The surface this binder covered was a stretch of β-strands and adjoining loops on an archaeal Lrp/AsnC family transcriptional regulator, with hydrophobic side chains set among polar and charged ones.

The target sequence: MILYQCRIEVLPDLVKTVFSELEKVEGVSRVEKMIVEVSYQNPNIDYFVELKTTDENKLQSSIKAVKEIGGVALIEPLLHIHIDRLPCRGDGKKCIKSLCPHYTAYDTCDLKIKVQ

The starting design, an 81-residue minibinder: GSYSQSLKRLIEKVAAGEIDEEYLSADDIIKVLTAVNMVKFSKLKDPDALLVLKAGERIKELMKKAGNDYAAEAFEKVLNQ

All structures and binding effects here came from computation, not experiment. The binder's second helix supplied most of the starting interface, joined by Tyr70 from its fourth. Every mutation was in the binder, made on the best design so far.

With Glu22Tyr and Tyr70Ile present, the binder's predicted hold loosened greatly. Loop residue Glu22 had only grazed the target, whereas Tyr70 had rested against target Ile81, Arg85 and Leu86 and hydrogen-bonded to the His82 backbone. Isoleucine cannot make that bond, but the variant could not be placed reliably, and neither mutation could be blamed alone.

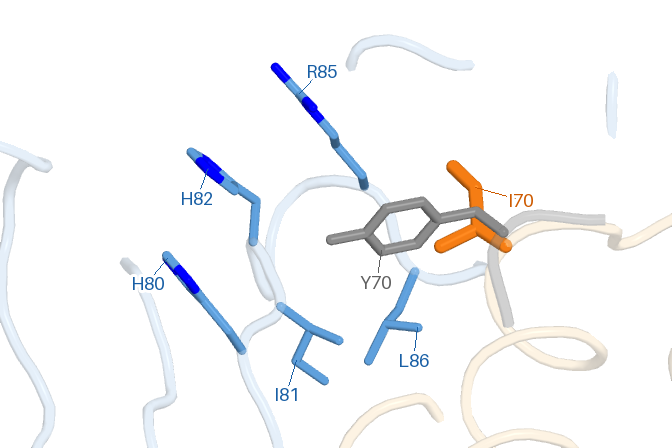
Tyr70Ile near target Ile81, His82, Arg85 and Leu86, with the old side chain gray, the new one orange and target residues blue. Each close-up shows one of several predicted models, with close polar atoms joined by dashes; only those that persist from model to model count as bonds in the text.

In the Thr34Asn variant, modelled recognition was far poorer. Thr34, on helix 2, had hydrogen-bonded to target Gln5 and touched Phe48. Asparagine merely brushed Gln5 and Arg30, the binder shifted, and its Asn37 also lost a bond to Gln5. Threonine's hydroxyl and methyl probably suited this mixed patch better than an amide.

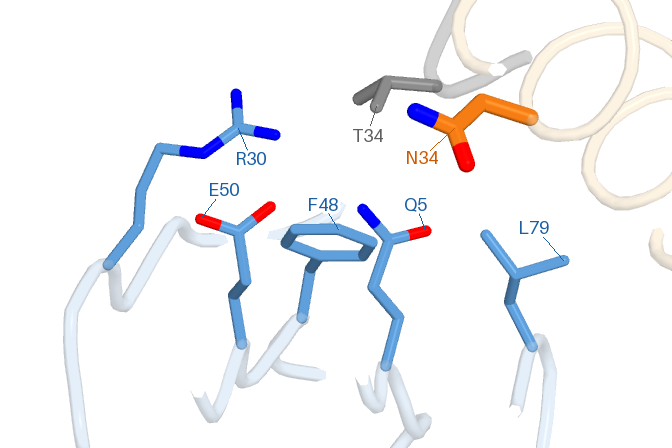
Thr34Asn beside target Gln5, Arg30 and Phe48.

Versus the best design so far, Phe41Ala was predicted to bind better, and it was kept. The ring, on helix 2, had contacted target Arg7, Met34 and Leu78, while alanine retained only Leu78. The binder moved and shed contacts with target Leu3 and Pro87 too. The contacts did not explain the gain, though the ring may have been crowded.

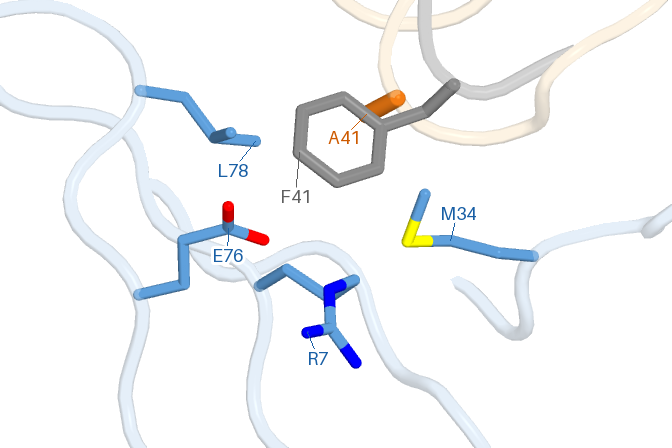
Phe41Ala among target Arg7, Met34 and Leu78.

Taking on Asn37Gln and Met38Val brought a large loss of computed binding. On helix 2, residue 37 traded its hydrogen bond with target Gln5 for one with the Leu78 backbone, while Val38 still met target Phe48. The redirected bond or the shorter, less helix-friendly valine could have been responsible.

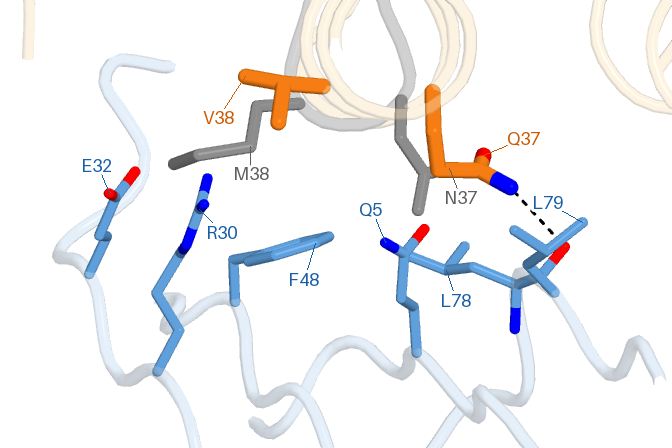
Asn37Gln and Met38Val with target Gln5, Phe48 and Leu78.

As a result of Ala26Tyr, Thr34Ala and Ala41Phe, predicted affinity fell sharply, and no dependable binding arrangement emerged. These helix 2 mutations added bulk near target Leu86 and Pro87, removed the hydroxyl bonded to target Gln5, and restored the ring at 41. Any of them might have hurt.

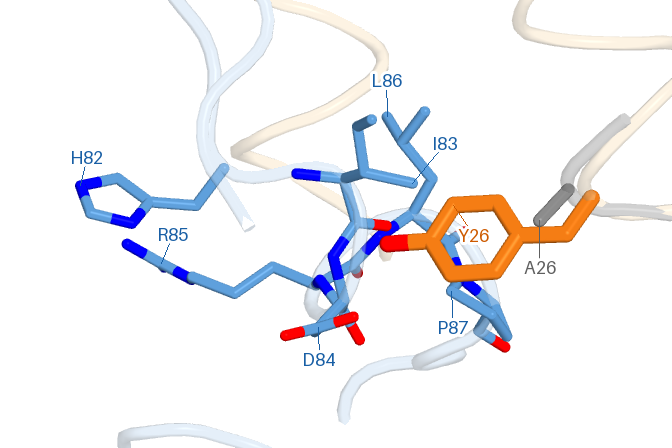
Ala26Tyr, laid onto the earlier design's pose, near target Ile83, Leu86 and Pro87.

With Ser42Leu in place, the modelled grip weakened. Serine, on helix 2, had lightly touched the target's Met34 to Val36 loop. Leucine pressed against Met34 and Val36, but the binder shifted, suggesting that accommodating it cost more than the added packing returned.

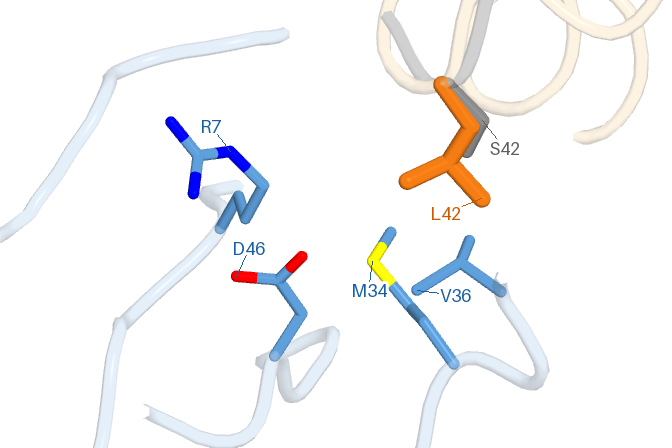
Ser42Leu near target Met34 and Val36, with the old binder laid onto the new pose.

In the variant carrying Thr34Gln and Asn68Trp, predicted recognition was much poorer. Thr34 had bonded to target Gln5, and loop residue Asn68 to the backbone of target Leu86. Larger side chains may have disrupted both bonds, although the complex was too uncertain to tell.

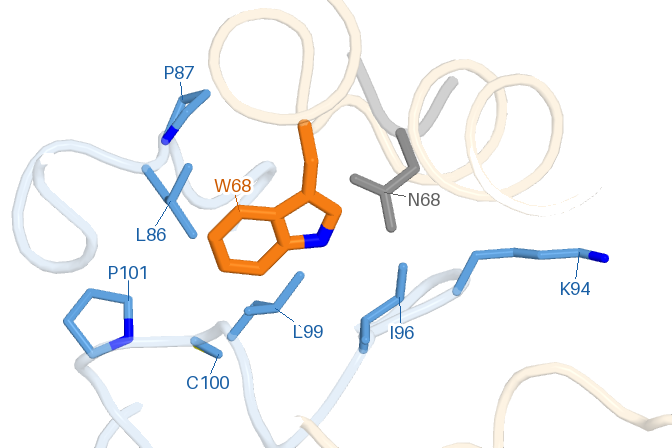
Asn68Trp near target Leu86, Pro87 and Lys94.

Against the best design so far, Lys31Asp, Asn37His and Ala41Leu together were computed to bind far worse, with no trustworthy placement. Of these helix 2 residues, Lys31 had lacked a lasting partner, so suspicion fell on the bulkier side chains at 37 and 41, positions that had both faced target Leu78.

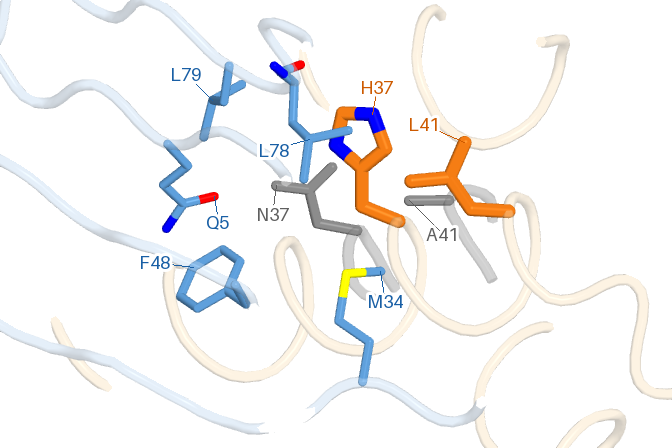
Asn37His and Ala41Leu with target Gln5, Met34 and Leu78.

When the binder took on Tyr23Gln, Asn37Ile and Gln81Arg, predicted binding improved, and all three were carried forward. Ile37 gave up the bond to target Gln5 but lay against both Leu78 and Leu79, a sensible hydrophobic match. At the binder's C-terminus, where glutamine had skimmed target Leu78, Arg81 leaned on it and formed a salt bridge with Glu76. Loop residue Gln23 only grazed target Arg89. The binder also resettled, regaining contacts with target Leu3, Pro87 and Arg89. No single mutation could be credited.

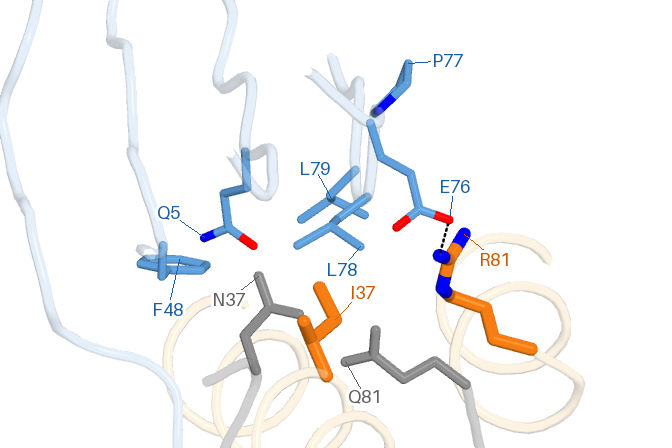
Asn37Ile and Gln81Arg beside target Glu76, Leu78 and Leu79.

As a result of Tyr70Ile alone, computed affinity dropped steeply. Isoleucine scarcely reached target Ile81, lost Arg85 and Leu86, and had no hydroxyl for the His82 backbone. The binder shifted and lost contacts with target Pro87 and Arg89, so the tyrosine appeared to anchor that end of the interface.

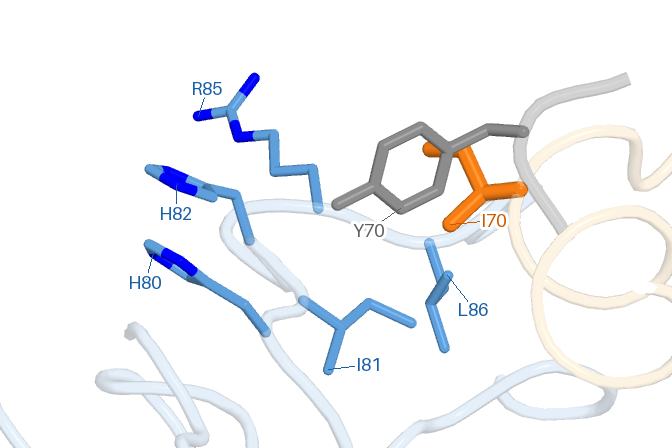
Tyr70Ile with target Ile81, His82, Arg85 and Leu86.

With Ala41Gly present, the predicted hold stayed about the same, and alanine was retained. Both residues only skirted the target loop around Met34 and Val36. Elsewhere, binder Lys43 lost its salt bridge to target Glu37 while binder Ile37 gained contact with target Phe48, changes that may have offset each other.

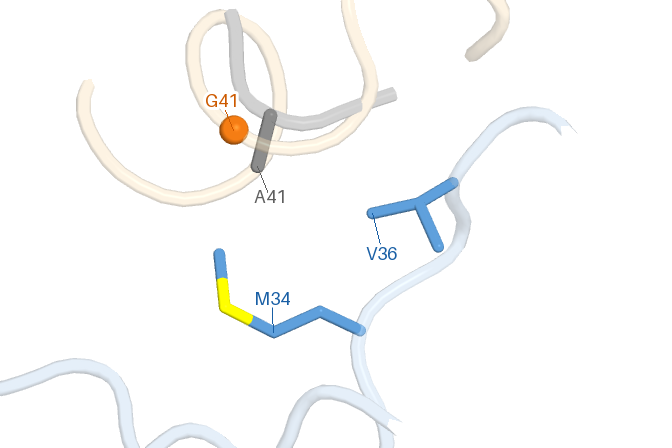
Ala41Gly near target Met34 and Val36.

In the Val78Ala variant, modelled recognition roughly equalled that of the best design so far, which kept its valine. This helix 4 side chain had made only glancing contact with target Leu78 and Leu79, and alanine made none that lasted. The position seemed peripheral, although some contacts elsewhere slipped.

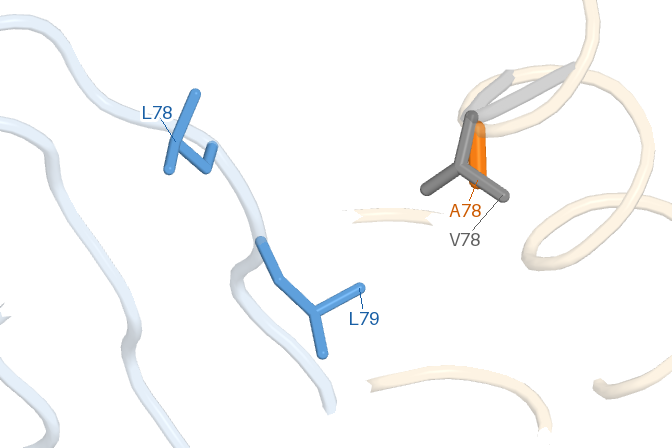
Binder Val78Ala opposite target Leu78 and Leu79.

Versus the best design so far, Glu22Gly with Met38Phe was predicted to bind better, and both were adopted. Residue 22 stayed at the fringe near target Arg89. Phe38 kept methionine's contacts with target Met34 and Phe48 and added Glu32. A broad aromatic face plausibly covered this patch more fully, though it was not tested alone.

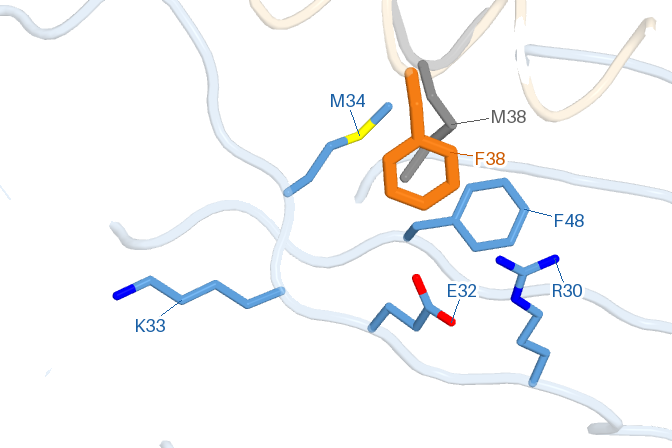
Met38Phe among target Glu32, Met34 and Phe48.

Introducing Phe38Lys and Leu50Gln produced a large loss of expected binding. Residue 50, on helix 3, had no persistent target contact either way. Lys38 still touched target Phe48 and formed a salt bridge with Glu32, but it lost Met34 and sat near the positive Arg30. Repulsion and poorer packing may have outweighed the bridge, or Gln50 may have unsettled the binder's fold.

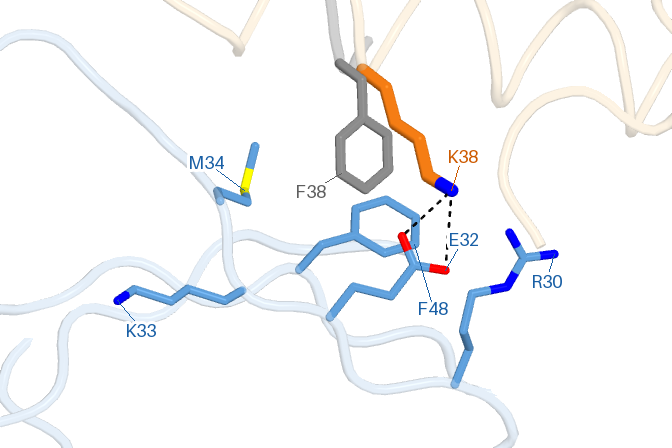
Phe38Lys near target Arg30, Glu32 and Phe48.

After Lys31Asp and Phe75Leu, predicted affinity held about level, and neither was kept. These positions, on helices 2 and 4, did not consistently engage the target before or after. That tolerance suggested Lys31Asp had not driven the earlier loss with Asn37His and Ala41Leu.

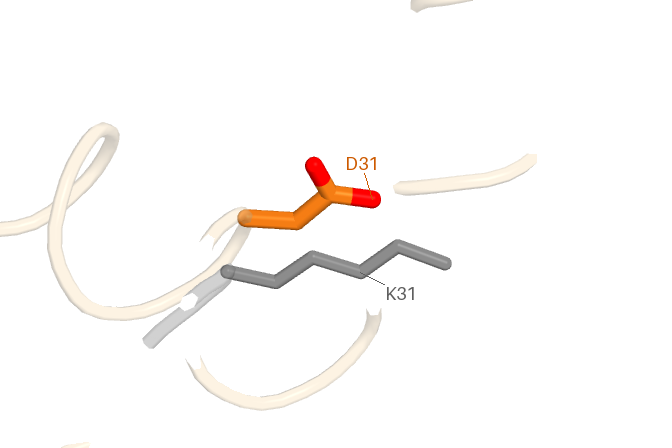
Lys31Asp, with no target residue close enough to draw.

With Phe38Lys, Asp48Glu and Asp69Pro present, the computed hold loosened. Residues 48 and 69, on helices 3 and 4, had no regular target partners. Lys38 again paired with target Glu32 while approaching Arg30, and again the binder lost Leu33's contact with target Leu79 and Ser42's backbone bond to target Ile35. The repetition implicated lysine without isolating it.

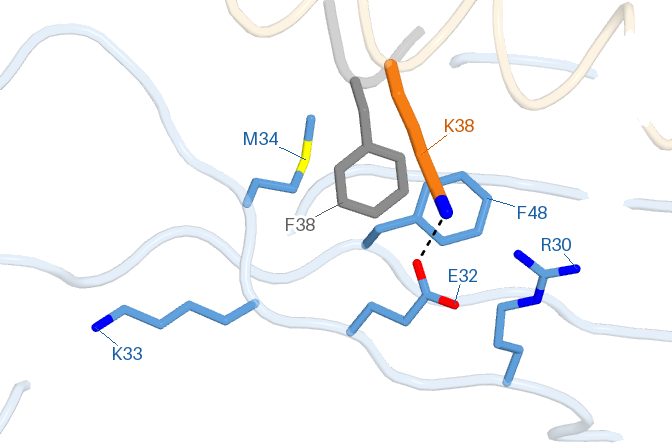
Phe38Lys with target Arg30, Glu32, Met34 and Phe48.

The best design overall carried Glu22Gly, Tyr23Gln, Asn37Ile, Met38Phe, Phe41Ala and Gln81Arg. It was predicted to bind far better than the start, with a confidently modelled interface.

Its sequence: GSYSQSLKRLIEKVAAGEIDEGQLSADDIIKVLTAVIFVKASKLKDPDALLVLKAGERIKELMKKAGNDYAAEAFEKVLNR

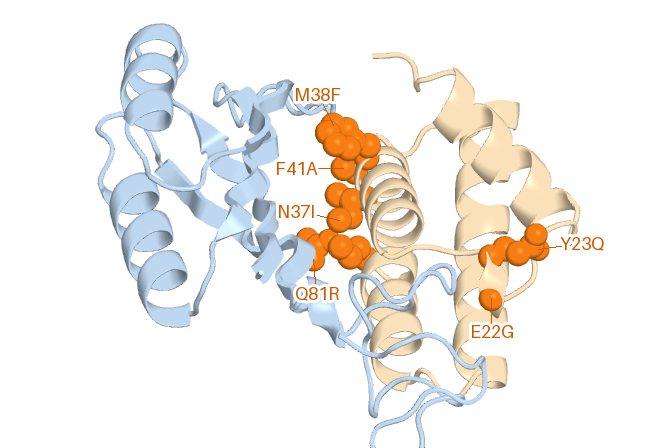
The whole final complex, with the target pale blue, the binder pale orange and side chains differing from the start as orange spheres.

For this target, the predictions favored keeping two hydrogen-bonding anchors: binder Thr34 against target Gln5 and Phe48, and binder Tyr70 against target Ile81, His82, Arg85 and Leu86. Binder Ala26, Ile29, Ile30 and Leu33 supplied a hydrophobic face for target Leu3, Leu79, Ile83, Leu86 and Pro87. In combination with other mutations, the predictions also favored isoleucine at 37 over the target's Leu78 and Leu79, an aromatic ring at 38 over its Met34 and Phe48, and arginine at 81 beside its Glu76. Small residues suited binder positions 41 and 42, next to the target's Met34 loop. The predictions argued against bulk at those two positions, against replacing either anchor, and probably against a positive charge at 38, even one that formed a salt bridge.